Designing a nanobody against a Campylobacter ArsC family transcriptional regulator

The site on this ArsC family transcriptional regulator from Campylobacter posed a mixed chemical problem. A helix displayed hydrophobic side chains among charged ones, and a neighboring strand offered backbone groups for hydrogen bonding. A binder had to cover the greasy surface without leaving polar groups buried and unpaired.

Target sequence: MKLYGIKNCNSVKKAMIALEKFNFEFLDIKKIDKEILSSWLKQKTFEELINTNGTTAKKLALTKDKLKNLNKEELENLILENPSIIKRPVVEFKNEIFVSKEYEKLL

Starting nanobody (VHH): QVQLVETGGGLVQPGGSLRLSCTASGFTFSSYNMYWVRQAPGKGLEWLSEISSSGGSTSYADSVKGRFTISRDNAKNTLYLQMNSLQPDDTAVYFCAKFRDFSDISIGHFFYWGQGTQVTVSS

A model of the two together, with the target as the first chain:
Amino acid sequence: MKLYGIKNCNSVKKAMIALEKFNFEFLDIKKIDKEILSSWLKQKTFEELINTNGTTAKKLALTKDKLKNLNKEELENLILENPSIIKRPVVEFKNEIFVSKEYEKLL
Amino acid sequence: QVQLVETGGGLVQPGGSLRLSCTASGFTFSSYNMYWVRQAPGKGLEWLSEISSSGGSTSYADSVKGRFTISRDNAKNTLYLQMNSLQPDDTAVYFCAKFRDFSDISIGHFFYWGQGTQVTVSS
Repeated sequence: MKLYGIKNCNSVKKAMIALEKFNFEFLDIKKIDKEILSSWLKQKTFEELINTNGTTAKKLALTKDKLKNLNKEELENLILENPSIIKRPVVEFKNEIFVSKEYEKLL
Repeated sequence: QVQLVETGGGLVQPGGSLRLSCTASGFTFSSYNMYWVRQAPGKGLEWLSEISSSGGSTSYADSVKGRFTISRDNAKNTLYLQMNSLQPDDTAVYFCAKFRDFSDISIGHFFYWGQGTQVTVSS
């Protein structure tokens, strides 16, 4: 199991406690590359991955309508340049990914 | 070496109250956020509450919000959980926890916790 997050994020801390028994590997979500992001996009849409309600999204004026006007490459670059807009955590387990609270399905 | 010792558990009737204490040693207590978690019989670990290192910020799980109050006394190296309006579903072993300082590559063992203290809510 791999858990991608930010150590000081409350949603990530909650997941780390709940998933303790899995002995997961913790990874910094801000250090993901295009290959990792592309693998996630095989299972999840940009709308499922991007948090439009956070501080960084507000600074970027990132709305659901703005997301619809960007192509795939523009959205990938936006995420890679601003990885804090990704909903946290992202958990990889047995070739499946779980975004935000979806890891609760594993409990 | 980090040590966390939970005390104050026991048997209480529904609607009752308990105050848990956690005495910390082996680290600079006032530099770390602290946590309460519990494990009900046959269940996984449930996060309950967080308090910031200074005590200025707190957060709670929805299941305990309004009934439980986390606090700390940095002069005594002690963390507290005031539990009010206890119900049978609150029956669990209660732990205080601290994040382990870990390097960029870590697999498992992200927390220190004590042996826990049993809380039983039964008529």

Residues were numbered sequentially along each chain, not by an antibody convention. All structures and effects on binding described here came from computational prediction, and none was measured in a laboratory.

In the starting model, the nanobody's Tyr35 in CDR1 and Glu50 in CDR2 engaged target Lys13, while framework residues Val37, Leu45, Trp47 and Trp113 lay along target Lys14, Ile17 and Glu20. The third binding loop, CDR3, gathered Phe99, Phe102, Phe110 and Phe111 around target Met16, and its Ser106 and Gly108 hydrogen-bonded to the target backbone. This nanobody served as the first working design.

1. The first round put lysine in place of Gly108 and tryptophan in place of Phe111, both in CDR3. Predicted affinity fell. Gly108 had shared a backbone hydrogen bond with target Phe24, and Phe111 had rested against target Met16, Ile17 and Glu20. The variant could not be placed reliably, so its contacts were unknown. Both replacements added bulk, and either might have spoiled the fit.

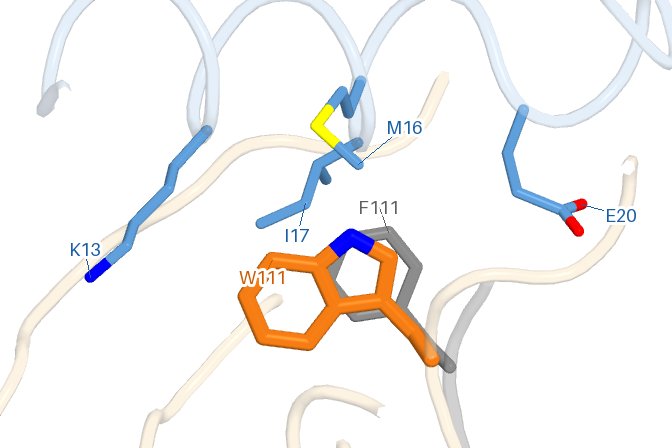
Tryptophan in place of Phe111 near target Lys13, Met16, Ile17 and Glu20, with the old side chain gray, the new one orange and target residues blue. Only one of the repeated predictions is pictured each time, with dashes for its possible hydrogen bonds; some don't hold up in repeat predictions, and the text doesn't count them.

2. Tyrosine in place of Phe102, in CDR3, was disfavored by the calculation. The phenylalanine ring had contacted target Lys7, Met16 and Phe26. Tyrosine added only a hydroxyl group, and with no dependable model of the new complex, the contacts did not explain the loss.

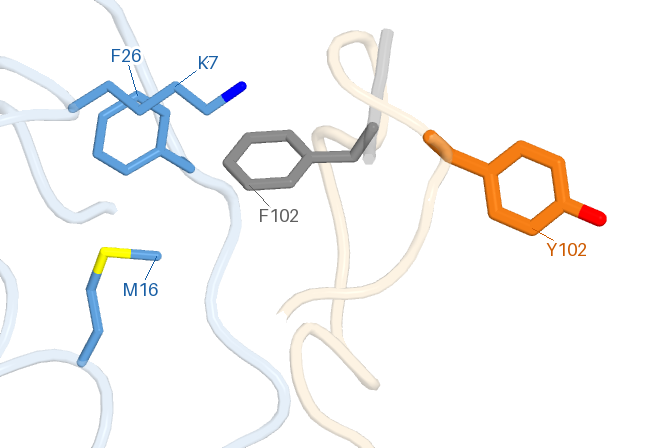
Tyrosine in place of Phe102, with target Lys7, Met16 and Phe26.

3. With leucine in place of Gly108, predicted affinity fell sharply. The binding arrangement became uncertain, including the backbone hydrogen bond to target Phe24. Glycine, having no side chain, allowed close approach and unusual backbone angles, and leucine may have denied the loop one or both.

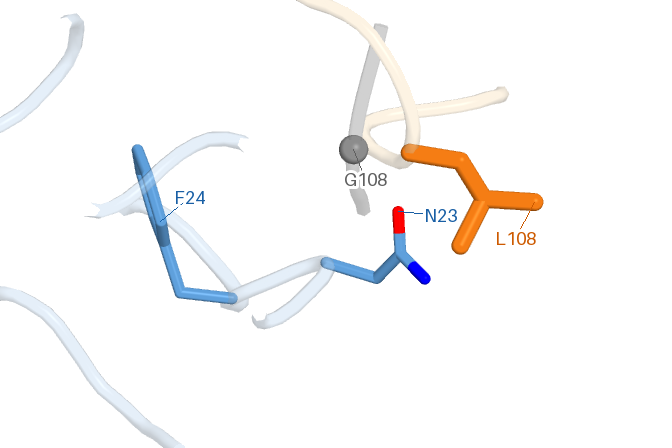
Leucine in place of Gly108, beside target Asn23 and Phe24.

4. Valine in place of Ile107 left predicted affinity about the same. Both side chains leaned on target Glu25, which suggested that the extra carbon of isoleucine contributed little at this CDR3 position. The working design kept isoleucine.

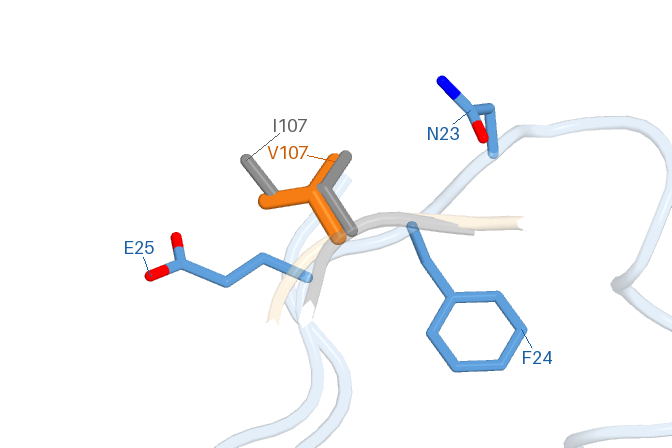
Valine in place of Ile107, with target Asn23, Phe24 and Glu25.

5. Glutamate in place of Ser103, also in CDR3, was neither favored nor disfavored by the calculation. Serine had only grazed target Lys7, and glutamate found no lasting partner. A nearby lysine was thus no guarantee of a salt bridge, and the replacement was not kept.

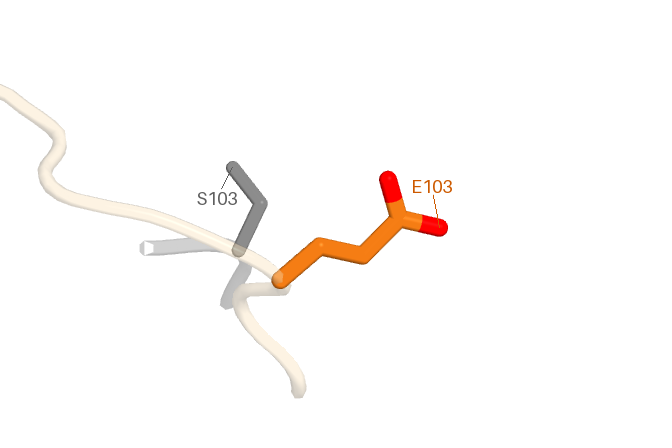
Glutamate in place of Ser103, with no target residue near enough to be drawn.

6. This round combined phenylalanine in place of Asp104 with leucine in place of Phe110. The pair was predicted to destabilize the complex greatly. Within CDR3, Asp104 had made no consistent contact, whereas Phe110 had nestled against target Met16, Phe24 and Phe26. Losing that ring was a plausible cause, but the variant had no reliable bound structure, and this round alone could not separate the replacements.

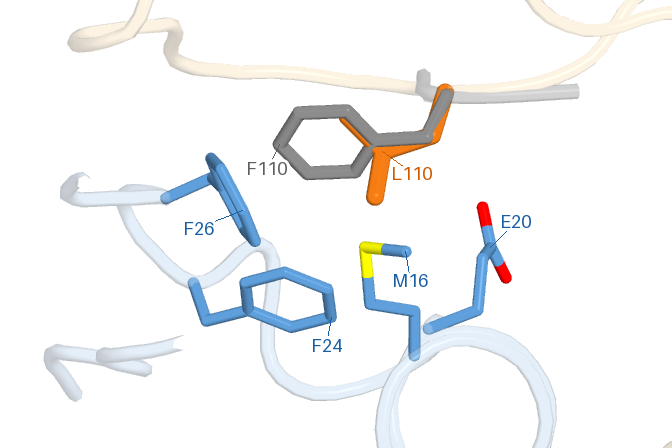
Leucine in place of Phe110, with target Met16, Glu20, Phe24 and Phe26.

7. Glutamate in place of Phe102, together with methionine in place of Phe111, gave lower predicted affinity. Both rings had helped cover target Met16, and where their successors would sit remained unclear. A charge beside hydrophobic surface could have been costly, as could a flexible chain standing in for a flat ring.

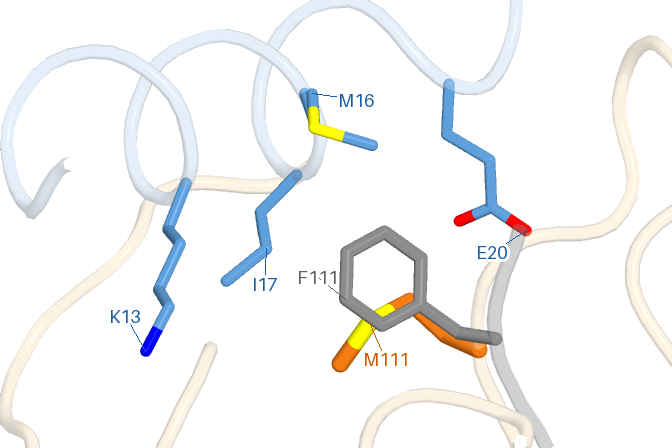
Methionine in place of Phe111, with target Lys13, Met16, Ile17 and Glu20.

8. Histidine in place of Asn33 in CDR1 came with aspartate in place of Ser59 in CDR2. Predicted affinity was essentially unchanged. Histidine lost the asparagine's faint contact with target Lys13, while aspartate exchanged a light touch on target Asn10 for a salt bridge with target Lys14. The new ion pair may have repaid little more than the cost of displacing water from its charges. Neither replacement was carried forward.

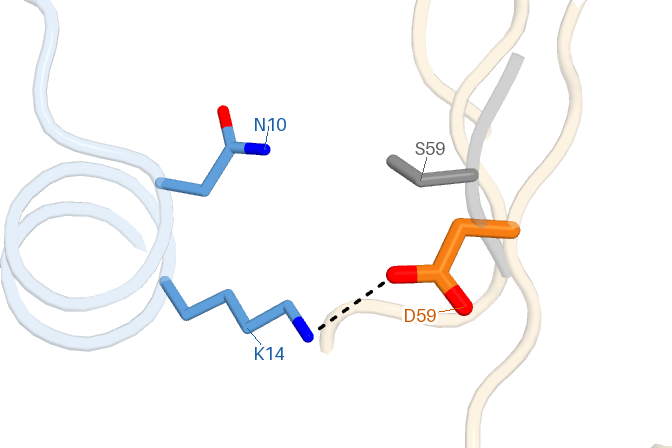
Aspartate in place of Ser59, with target Asn10 and Lys14.

9. Leucine in place of Phe110, now alone, was disfavored by the calculation. No trustworthy complex emerged, but the old contacts with target Met16, Phe24 and Phe26 suggested that a smaller aliphatic group could not substitute for the ring. The loss was milder than in round 6, implying that phenylalanine at binder position 104 had added to the damage there.

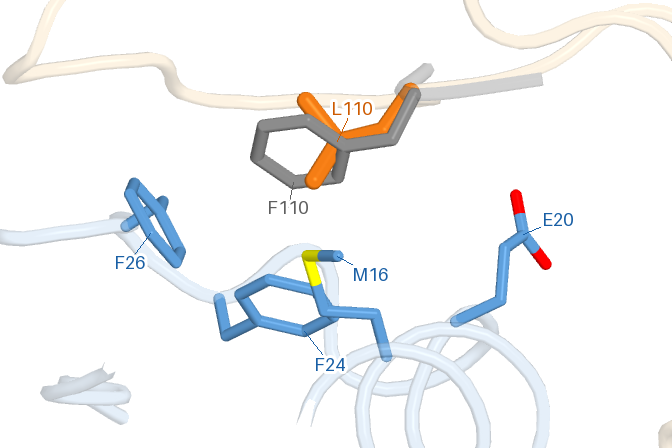
Leucine in place of Phe110, shown among target Met16, Glu20, Phe24 and Phe26.

10. Glutamate in place of Gly108 was predicted to destabilize the complex severely. The model could not settle on a placement, leaving the fate of the hydrogen bond to target Phe24 unknown. Variants with positive, hydrophobic and negative side chains here had all fared worse, which pointed to a need for glycine itself.

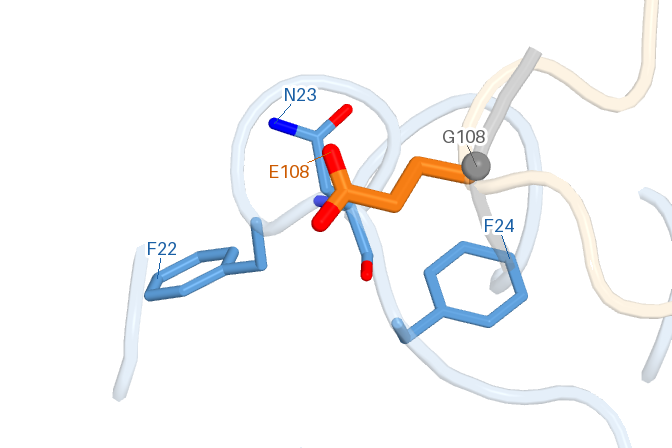
Glutamate in place of Gly108, with the variant overlaid on the earlier design's pose beside target Phe22, Asn23 and Phe24.

11. With tyrosine in place of Phe111, predicted affinity was much lower. The original ring had lain on the target helix at Met16, Ile17 and Glu20. The added hydroxyl might have been crowded or buried without a partner, although the new complex was too uncertain to show either.

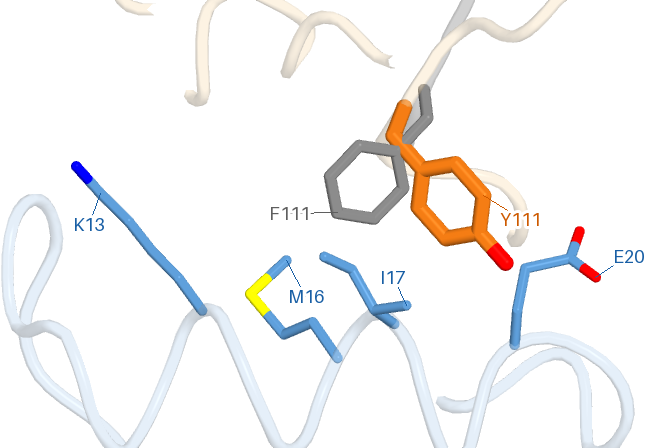
Tyrosine in place of Phe111, with target Lys13, Met16, Ile17 and Glu20.

12. Aspartate in place of Asn33 made no appreciable difference to predicted affinity. Like asparagine, it merely brushed target Lys13, despite its complementary charge. That lysine already had a salt bridge to binder Glu50, perhaps leaving little for another acid to gain. The starting sequence remained the working design.

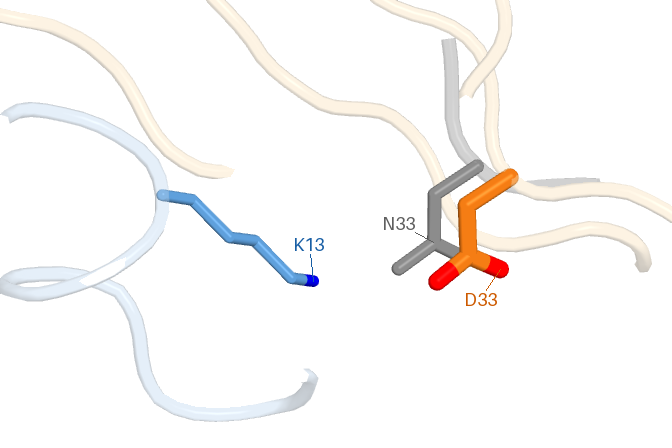
Aspartate in place of Asn33, near target Lys13.

13. Leucine in place of Phe99 was paired with glycine in place of Ile105, both in CDR3. Predicted affinity rose greatly, and this variant became the working design. Phe99 had pressed against target Lys13 and Met16, whereas Leu99 only skimmed Met16. Ile105 had lacked a steady contact, but Gly105 formed a backbone hydrogen bond with target Phe26. The unchanged binder Asp104 also settled against target Asp28, hydrogen-bonded to its backbone and formed a salt bridge with target Lys31. Glycine plausibly let the loop follow the target strand more closely, though the smaller Leu99 may also have made room, and neither could be credited alone.

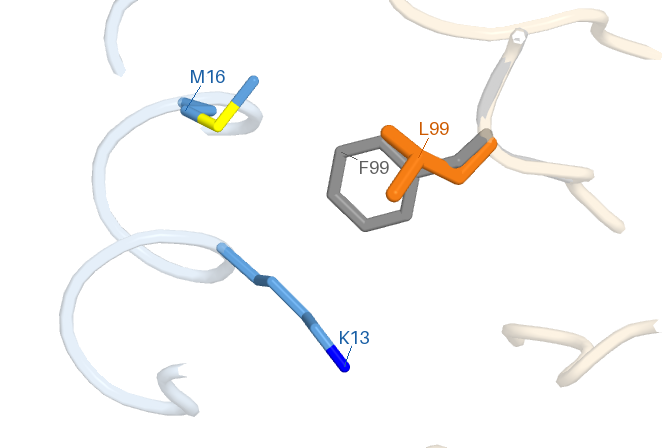
Leucine in place of Phe99, with target Lys13 and Met16.

14. Asparagine in place of Asp104 and valine in place of Gly105 were together strongly disfavored by the calculation. Neither new residue held a steady contact, so the hydrogen bonds to target Phe26 and Asp28 and the salt bridge to target Lys31 disappeared. Asparagine lacked the charge for that bridge, and β-branched valine may have restricted the backbone, much as isoleucine might have done before.

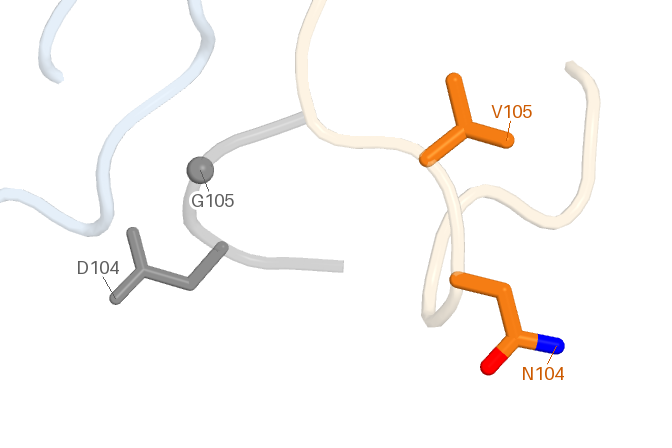
Asparagine in place of Asp104 and valine in place of Gly105, with the old binder overlaid on the new pose and no target residue within drawing distance.

15. Valine in place of Ile107 was tried again, now on the revised loop, and predicted affinity held about level. Contact with target Glu25 persisted, as in round 4. The position appeared to accept either branched side chain, and isoleucine stayed.

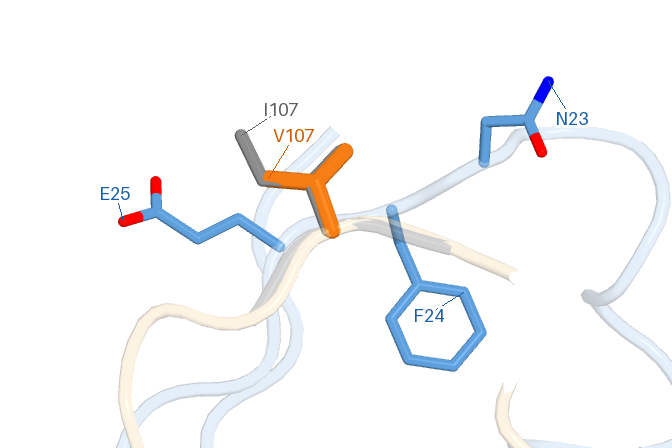
Valine in place of Ile107, alongside target Asn23, Phe24 and Glu25.

16. Leucine in place of Gly105 lowered predicted affinity. It preserved the backbone hydrogen bond to target Phe26 and even added side-chain contact with target Leu27, so the contacts did not account for the decline. One possibility was that a residue bearing a side chain adopted this loop shape less comfortably than glycine.

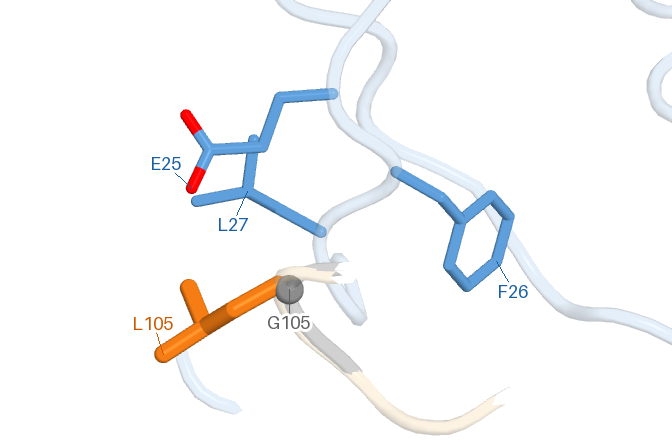
Leucine in place of Gly105, with target Glu25, Phe26 and Leu27.

17. Tyrosine in place of Phe102, combined with arginine in place of Asp104, was predicted to destabilize the complex. Tyr102 retained the ring contacts with target Lys7, Met16 and Phe26 and the backbone hydrogen bond to Lys7. Arg104 made only glancing contacts with target Phe26, Leu27, Asp28 and Lys31, giving up the aspartate's hydrogen bond and salt bridge. Elsewhere, binder Tyr35 lost its hydrogen bond to target Lys13, and binder Leu45 its contact with target Glu20. Charge reversal beside target Lys31 seemed the likeliest cause.

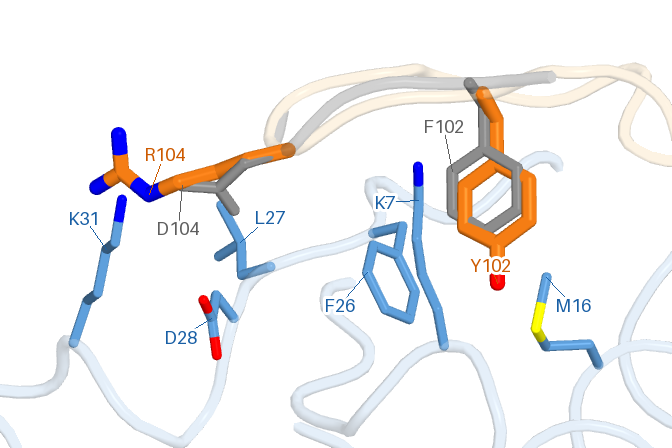
Tyrosine in place of Phe102 and arginine in place of Asp104, with target Lys7, Met16, Phe26, Leu27, Asp28 and Lys31.

18. With methionine in place of Phe102 and lysine in place of Gly105, predicted affinity fell steeply. Met102 still engaged target Lys7 but no longer reached Met16 or Phe26. Lys105 lay against target Leu27 without the backbone bond to Phe26, and binder Asp104 lost its hydrogen bond to target Asp28. Hydrophobic cover and backbone pairing had both suffered, and their shares of the loss could not be separated.

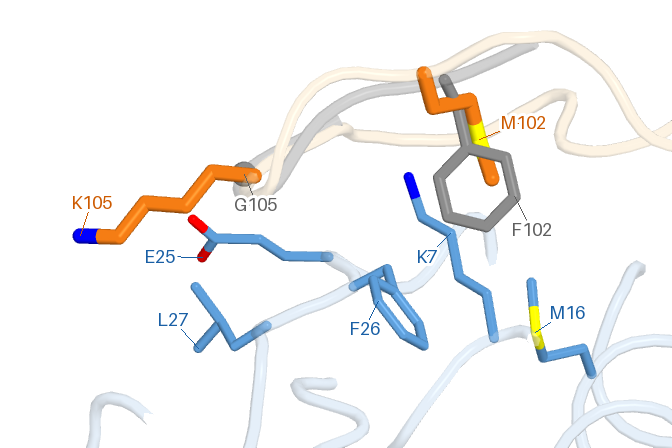
Methionine in place of Phe102 and lysine in place of Gly105, with target Lys7, Met16, Glu25, Phe26 and Leu27.

19. Tyrosine in place of Phe102, on its own, was favored by the calculation and entered the working design. It kept the phenylalanine's contacts with target Lys7, Met16 and Phe26, while binder Tyr35 again lost its hydrogen bond and binder Leu45 its contact. The contacts therefore did not explain the gain. Comparison with round 17 identified Arg104 as the liability there. Comparison with round 2 showed that one replacement could have opposite predicted effects, perhaps because Leu99 and Gly105 had changed how the loop sat.

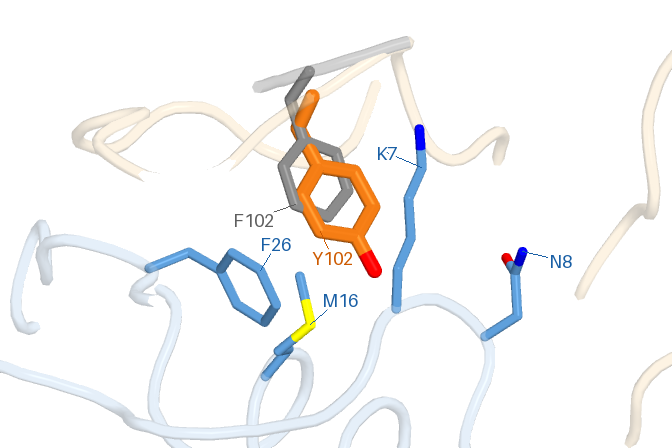
Tyrosine in place of Phe102, with target Lys7, Asn8, Met16 and Phe26.

The best design overall came from round 19 and carried leucine in place of Phe99, tyrosine in place of Phe102 and glycine in place of Ile105. Its predicted affinity was much higher than that of the starting nanobody, and its interface was modelled with confidence.

Final sequence: QVQLVETGGGLVQPGGSLRLSCTASGFTFSSYNMYWVRQAPGKGLEWLSEISSSGGSTSYADSVKGRFTISRDNAKNTLYLQMNSLQPDDTAVYFCAKLRDYSDGSIGHFFYWGQGTQVTVSS

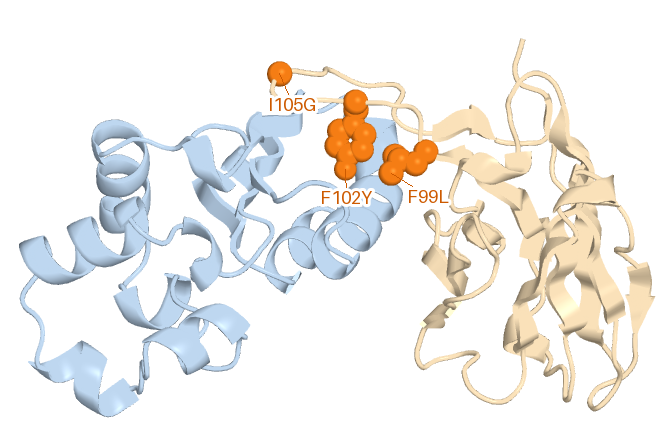
The whole final complex, with the target pale blue, the binder pale orange and the side chains that differ from the start as orange spheres.

Taken together, the predictions favored a CDR3 that paired its backbone with the target strand, through Gly105 and Ser106 to target Phe26 and through Gly108 to target Phe24. Glycine was preferred at binder positions 105 and 108, and aspartate at 104, where it could reach target Asp28 and Lys31. Around target Met16, the calculation favored aromatic rings: phenylalanine at binder positions 110 and 111, and tyrosine at 102 once Leu99 and Gly105 were present. Binder Tyr35, Val37, Trp47, Glu50 and Trp113 completed the modelled interface along the helix, although they were never varied.

Binder position 107 accepted isoleucine or valine, and variants with added acids at 33, 59 or 103 brought no predicted benefit. The predictions argued against side chains at 105 or 108, a positive charge at 104, a hydroxyl on the ring at 111, and giving up the aromatic rings at 102, 110 or 111.